# Fitting a minibinder to mycothiol acetyltransferase

A glutamate projects from a helix of mycothiol acetyltransferase from Pseudomonadota, placing a negative charge beside a row of small alanines. This helix and the nearby strands form the site for a 63-residue minibinder. All structures and effects here are computed, with no experimental confirmation.

Target sequence: MSTLQVQRVDYLNENDAKALVFLLDAYAQDPMGGGEALKQEATERLCADMARIPGAASFIAWLDGQPIGLINCFEGYSTFKAKPLLNVHDIAVLDGHRGQGVGQALLQAAEAHALSRGCCKLTLEVLSGNAPAMQSYKRFGFEQYELDPAAGQAQFMQKWL

Starting binder: MDKETLNNRIKAMERLLAFGPQVQRAFFESSEASAMTDEELREALEEKKSSYREELARVEAAQ

Co-folded model of the target and the binder:
């Protein structure tokens, strides 16, 4: 019987850091992650940098000692609630391991962490065309951010610097 | 530890107890977690929760 375990990442532990970079690199090469491997700079600096970010937390799902999924979270702040929030920046499960509750377990670990921090909510961004992810997140309890239906939906926008 | 932090920790323990052992292990050191049975893990979490509740009672009594 396979044993799935979710463990918090210690960014300064060599094995944890290698596993996190491996999983993130695999996701980056996936079409849904951009279709391109991580740059060398990112692979070398990621975990050391995340170790210095207040409120960063990551978890890895291990199946029989193999890293098969990740979740990277960053603590933010809800100004209207005057409480922290936890943003799920990345969540990915290796191909061949999807549809088996791994993503749910990663989200559960993130939720318990967020509760321990006093966070008022989890947040994430998801492509509207990704129906399986949308359904999975709704089943977990996520809902569309909406202030006023007549005003439309929030957009995620960027400007390069 | 202040009252709000203790309450937050208690709520997290309650949620972990509801989820299950595969997620519960995330809140222990890897070597410690791998040495525990599912029942020992649950008992350890119940113990942590109880300890936080006792501390909360002491903090509230001092206010």
């Amino acid at each position: 019987m396979s044993t799935l375990q979710v463990q918090r990442v210690d960014y300064l532990n060599e094995n944890d850091a290698k596993a996190l970079v491996f999983l993130l690199d695999a996701y980056a090469q996936d079409p849904m992650g951009g279709g391109e491997a991580l740059k060398q700079e990112a692979t070398e600096r990621l975990c050391a940098d995340m170790a210095r970010i207040p409120g960063a937390a990551s978890f890895i799902a291990w199946l029989d000692g193999q890293p098969i999924g990740l979740i990277n979270c960053f603590e933010g702040y809800s100004t209207f609630k005057a409480k922290p929030l936890l943003n799920v920046h990345d969540i990915a499960v290796l191909d061949g391991h999807r549809g088996q509750g791994v993503g749910q377990a990663l989200l559960q670990a993130a939720e318990a962490h967020a509760l321990s921090r006093g966070c008022c909510k989890l947040t994430l961004e998801v492509l509207s065309g990704n129906a399986p992810a949308m359904q999975s997140y709704k089943r977990f309890g996520f809902e569309q951010y909406e202030l006023d239906p007549a005003a439309g939906q929030a957009q995620f926008m960027q400007k390069w610097l | 530890m202040d009252k709000e932090t203790l309450n937050n920790r208690i709520k997290a323990m309650e949620r972990l107890l509801a989820f299950g052992p595969q997620v519960q292990r995330a809140f222990f050191e890897s070597s410690e977690a791998s040495a525990m049975t599912d029942e020992e893990l649950r008992e350890a979490l119940e113990e942590k929760k109880s300890s936080y509740r006792e501390e909360l009672a002491r903090v509230e009594a001092a206010q």

The binder's first helix lies against target Glu111, Ala112, Leu115 and Ser116. A loop carrying binder Phe19 leads into its second helix, which spans the target's alanines and the strand from Leu4 to Gln7. Mutations are always in the binder, and each design is compared with the working design, the best so far.

## The connecting loop

Problem: Is the Phe19 to Lys design predicted to bind less or more avidly than the starting binder?

Solution: Far less avidly. Phe19 rests against target Gln108, whereas the lysine design cannot be placed reliably on the target. A flexible, charged chain may be a poor substitute for the ring's broad surface. Phe19 stays.

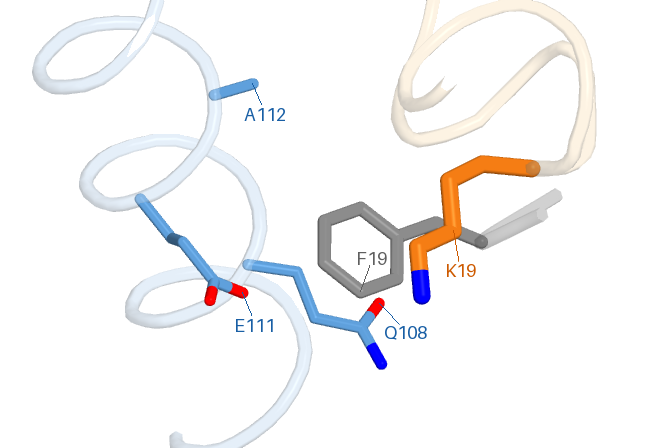
Phe19 to Lys near target Gln108, Glu111 and Ala112, with the old side chain gray, the new one orange and target residues blue. Here and below, any dashes link polar atoms that lie close in one sampled model; some don't hold up in repeat predictions, and the text doesn't count them.

Problem: Does Phe19 to Gln enhance predicted binding?

Solution: No, it greatly reduces it. The ring that meets target Gln108 is again missing, and the binder's position is uncertain. Glutamine is neutral, so lost packing seems a likelier common cause than charge. Phe19 is retained.

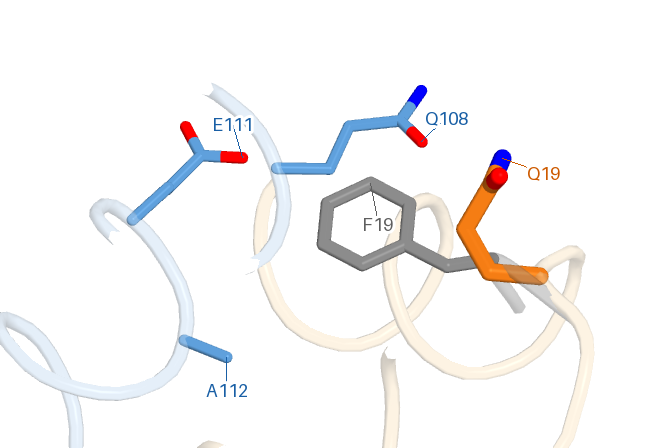
Phe19 to Gln beside target Gln108, Glu111 and Ala112.

## The second helix

Problem: Is the design with Gln22 to Phe and Ala26 to Leu predicted to be the better binder?

Solution: No, it is predicted far worse and is dropped. Both original residues make backbone hydrogen bonds with target Val6, and Ala26 also nestles against target Gln7 and Phe59. No dependable arrangement emerges after mutation. Added bulk may prevent the backbones from approaching, though neither mutation is tested alone.

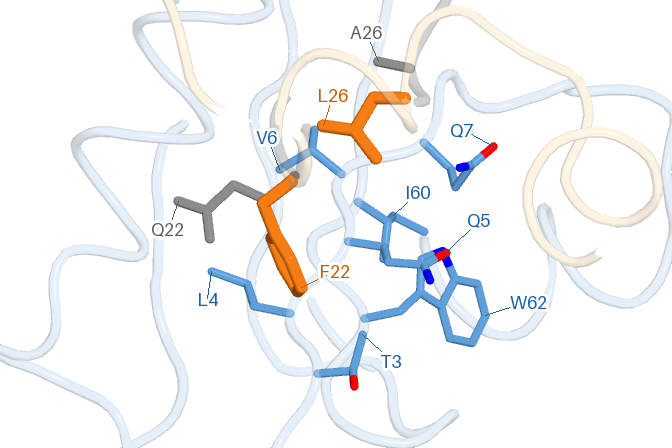
Gln22 to Phe and Ala26 to Leu, overlaid on the earlier pose near target Leu4, Val6 and Gln7.

Problem: Up, down or flat: how does Phe27 to Asn affect predicted binding?

Solution: Flat, so Phe27 stays. Its ring lies against target Ala112 and His113, while asparagine finds no lasting partner. That packing appears dispensable in this design.

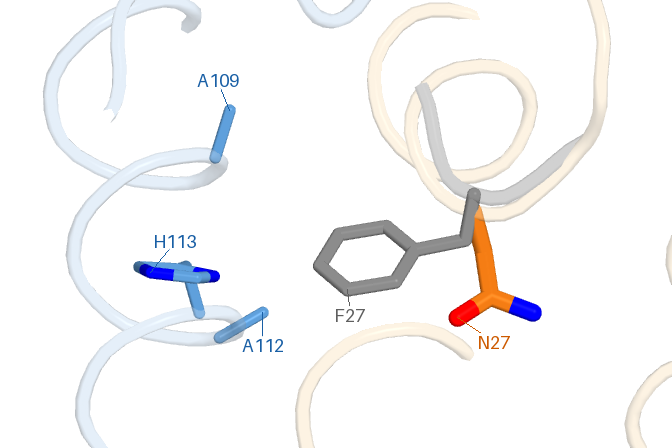
Phe27 to Asn near target Ala109, Ala112 and His113.

## The salt bridge and its surroundings

Problem: Do Arg15 to Lys and Arg25 to Phe improve predicted binding?

Solution: Yes, and both enter the working design. Lys15 preserves the salt bridge to target Glu111 and the contact with Leu115, though it no longer packs against Glu111. Phe25 meets target Gln5, as arginine does. Such similar contacts do not explain the gain or reveal which mutation supplies it.

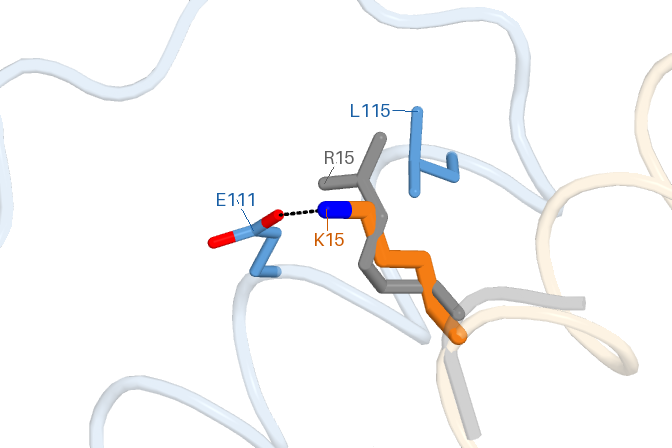
Arg15 to Lys with target Glu111 and Leu115.

Problem: Is Phe19 to Gln expected to damage the interface of this new working design?

Solution: Yes, binding likely suffers, and Phe19 stays. Gln19 touches target Gln108 and hydrogen bonds to it. Elsewhere, binder Asn8 reaches target Ser116, and binder Ser30 hydrogen bonds to target Asp16. These additions apparently cannot make up for the aromatic ring.

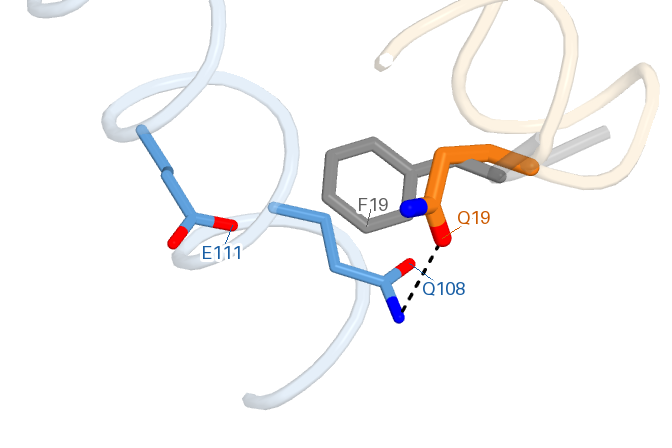
Phe19 to Gln with target Gln108 and Glu111.

## The first helix and the interface edges

Problem: With Asn8 to Thr, Arg9 to Tyr, Lys15 to Trp and Ser30 to His, is the design expected to bind less or more avidly?

Solution: Far less avidly, and none is kept. In the working design, Asn8 meets target Gly118 and Lys15 pairs with target Glu111, while Arg9 and Ser30 only graze the surface. Tryptophan cannot form that salt bridge, which is a plausible cause, but the new complex is too uncertain to assign blame.

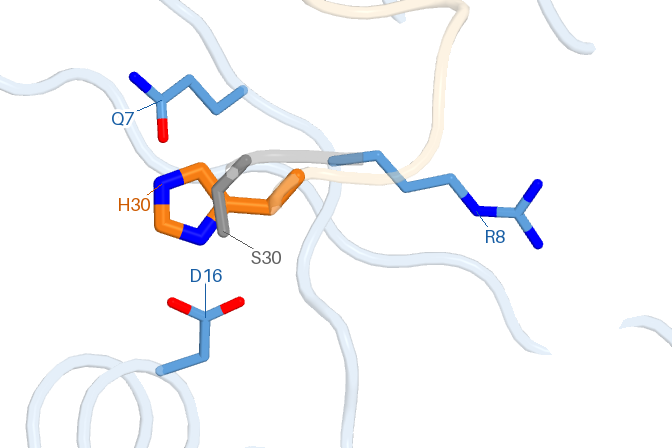
Ser30 to His near target Gln7, Arg8 and Asp16.

Problem: Do Asn8 to Ile, Ala12 to Ile, Phe19 to Leu and Phe25 to Lys enhance modelled binding?

Solution: No, they sharply reduce it and are discarded. Ala12 sits against target Leu115 and Ser116, where a branched side chain may not fit. The rings facing target Gln108 and Gln5 also disappear. With no reliable placement, these possible causes remain entangled.

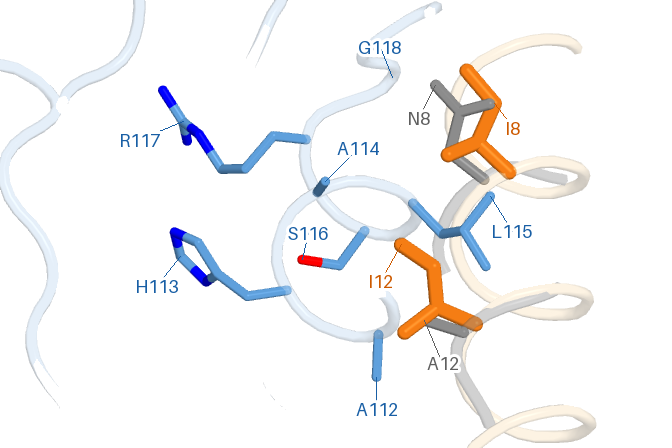
Ala12 to Ile and Asn8 to Ile, overlaid on the earlier pose near target Leu115, Ser116 and Gly118.

Problem: Is the Lys15 to Glu design predicted to be the better binder?

Solution: No, it is predicted far worse, so Lys15 stays. A negative charge replaces the positive partner of target Glu111, and no convincing complex results. This single mutation suggests that the position needs a complementary charge.

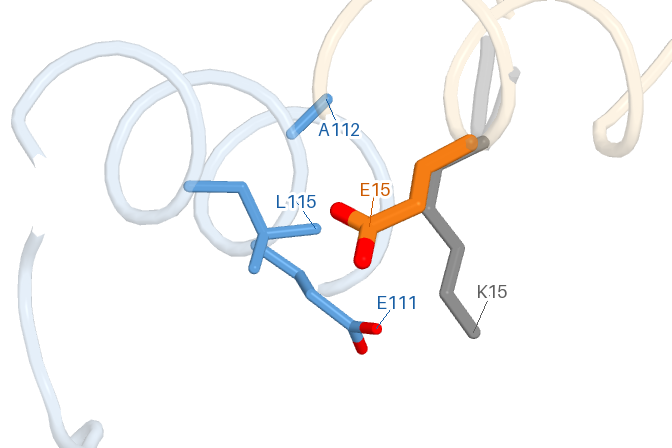
Lys15 to Glu, overlaid on the earlier pose near target Glu111, Ala112 and Leu115.

Problem: Up, down or flat: where do Ala12 to Ile and Phe19 to Gln take predicted binding?

Solution: Far down, and both are rejected. The original residues touch target Leu115, Ser116 and Gln108, but the new contacts cannot be trusted. Phe19 to Gln alone does less harm to this same working design, so Ile12 probably adds a penalty, perhaps by crowding the target helix.

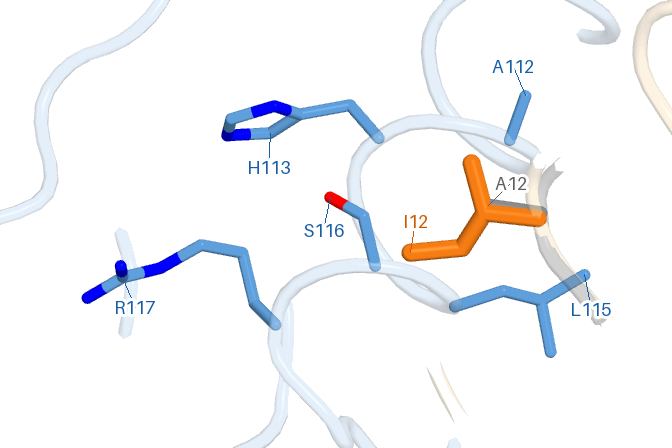
Ala12 to Ile, overlaid on the earlier pose near target Ala112, Leu115 and Ser116.

Problem: Do Asn8 to Leu and Phe25 to Arg improve computed binding?

Solution: No, they are roughly neutral and are not adopted. Leu8 still meets target Gly118, and Arg25 adds a hydrogen bond to its contact with target Gln5. Binder Lys11 replaces Lys15 against target Leu115, while binder Glu4 gains packing with target Lys83. Both mutated positions seem to accept varied chemistry, unless opposing effects cancel.

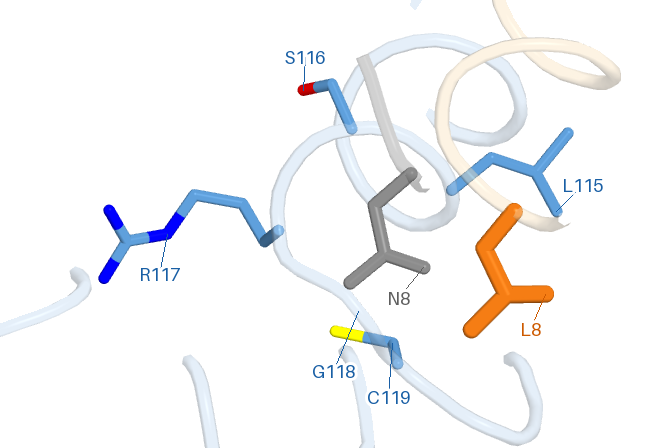
Asn8 to Leu near target Ser116, Arg117 and Gly118.

## Across the target's strand and helix

Problem: Are Ala12 to Val, Gln22 to Arg, Phe28 to Gln and Glu29 to Ser predicted to damage the interface?

Solution: Yes, binding likely suffers greatly, and the working design stands. Phe28 has no stable target contact, and Glu29 lies near the like charge of target Asp10. Ala12 and Gln22 directly touch the target's helix and strand, respectively, making their mutations likelier suspects. The new design has no trustworthy pose to settle the matter.

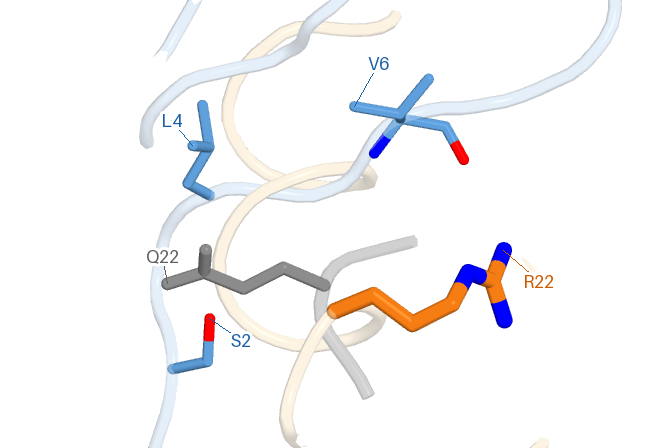
Gln22 to Arg, overlaid on the earlier pose near target Ser2, Leu4 and Val6.

Problem: Is the design with Val23 to Trp and Ala26 to Trp predicted to bind less or more avidly?

Solution: Far less avidly, so neither is kept. Val23 fits against target Ala105, Gln108 and Ala109, and Ala26 against target Val6 and Phe59. The mutated binder finds no clear seat, probably because the large indole rings exceed the available space.

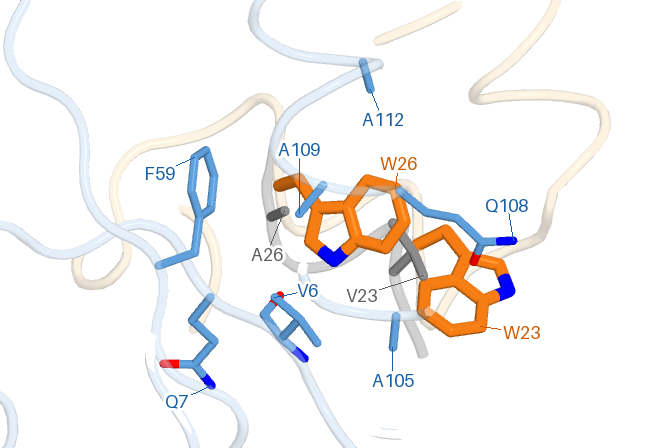
Val23 to Trp and Ala26 to Trp near target Val6, Phe59, Ala105 and Ala109.

Problem: Do Arg9 to Gln, Lys15 to Arg, Phe19 to Tyr and Gln22 to Glu enhance predicted binding?

Solution: Yes, they enhance it, and all four are carried forward. Gln9 hydrogen bonds to the backbone of target Ser116, a residue that Arg9 only brushes and that binder Asn8 now touches too. Arg15 keeps the salt bridge and regains packing against target Glu111. Tyr19 preserves the ring contact with target Gln108 and adds a hydrogen bond to Glu111, whose carboxylate suits a hydroxyl donor. Glu22 retains the contacts with target Leu4 and Val6. The new hydrogen bonds plausibly help, but no mutation earns individual credit.

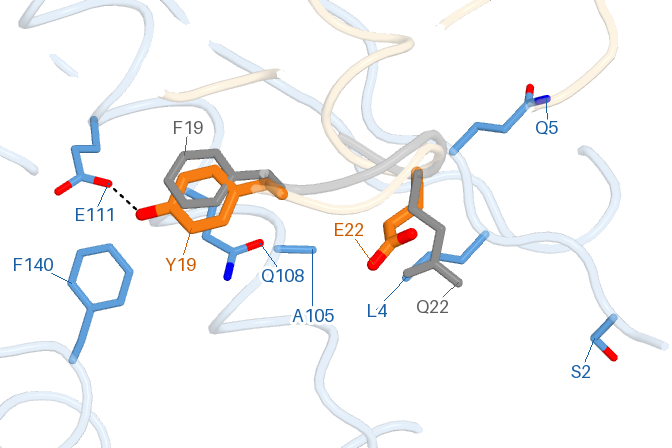
Gln22 to Glu and Phe19 to Tyr near target Leu4, Gln108 and Glu111.

Problem: Is the design with Val23 to Phe and Ala26 to Val predicted to be the better binder?

Solution: No, it is predicted far worse and is set aside. Phe23 takes over position 26's backbone hydrogen bond to target Val6 and leaves target Gln108 and Ala109. Val26 now rests on target Phe59 and Ala109. Binder Glu22 loses its hold on the strand, and binder Glu4 its salt bridge to target Lys83. The extra bulk appears to shift the whole binder.

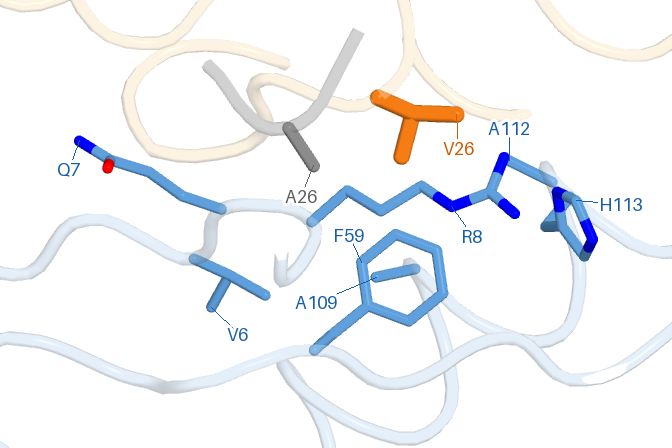
Ala26 to Val near target Val6, Phe59 and Ala109.

## The second helix and the loop beyond it

Problem: Up, down or flat: how does Glu29 to Pro affect modelled binding?

Solution: Up, and Pro29 joins the working design. Neither residue contacts the target consistently, yet binder Ala26 now reaches target Gln7, and binder Phe27 reaches target Phe59 and Ala109. Proline restricts the backbone and may help seat the neighboring helix. Removing a negative charge could also contribute.

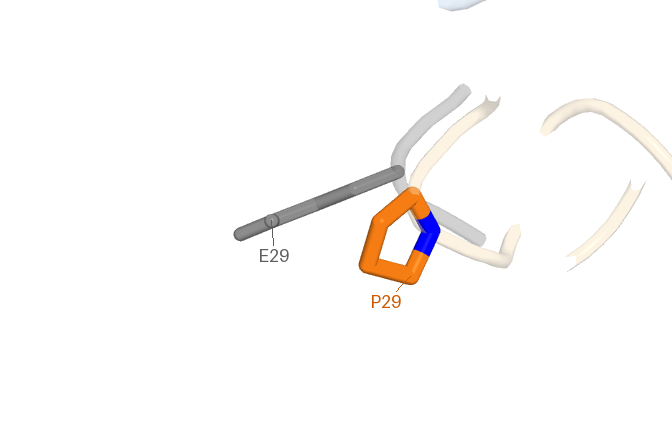
Glu29 to Pro, with no target residue near enough to be drawn.

Problem: Does Phe27 to Trp improve predicted binding?

Solution: No, it is roughly neutral, and Phe27 stays. Phenylalanine touches target Phe59, Ala109, Ala112 and His113, whereas tryptophan leans on Ser116. Binder Ser30 replaces Ala26 against target Gln7. As with asparagine, the contacts change without a clear cost, suggesting a tolerant position.

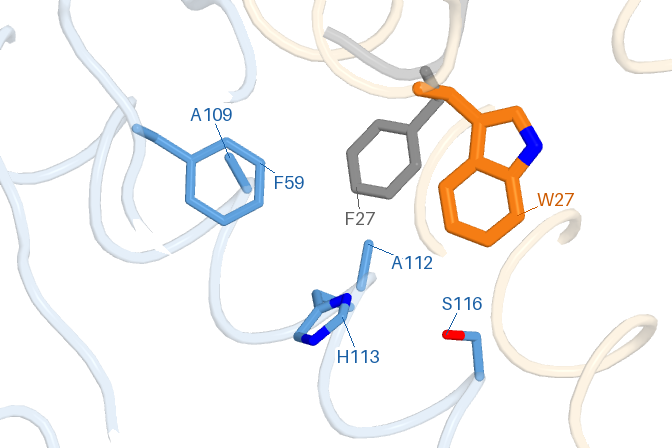
Phe27 to Trp near target Phe59, Ala112, His113 and Ser116.

## The whole interface

The best design carries Arg9 to Gln, Phe19 to Tyr, Gln22 to Glu, Arg25 to Phe and Glu29 to Pro, with Arg15 restored. It is predicted to bind far better than the start, through a confidently modelled interface.

Final binder: MDKETLNNQIKAMERLLAYGPEVQFAFFPSSEASAMTDEELREALEEKKSSYREELARVEAAQ

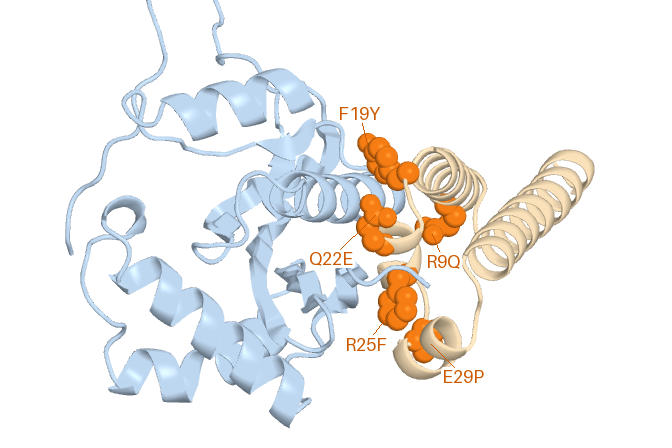
The final complex, with the target pale blue, the binder pale orange and side chains that differ from the start as orange spheres.

The predictions favor a positive side chain at binder position 15, opposite target Glu111, and an aromatic ring at 19 against target Gln108. Tyrosine supplies that ring and can also hydrogen bond to Glu111. They favor compact residues where the proteins approach closely: binder Ala12 and Val23 against the target helix, and Ala26 beside the strand, where the backbones of binder positions 22 and 26 bond to target Val6.

Proline is favored at binder position 29, apparently acting indirectly, while positions 8, 25 and 27 seem more permissive. The predictions argue against a negative charge at 15, removing the ring at 19, and adding bulk at 12, 23 or 26, although the evidence on bulk comes from combined mutations.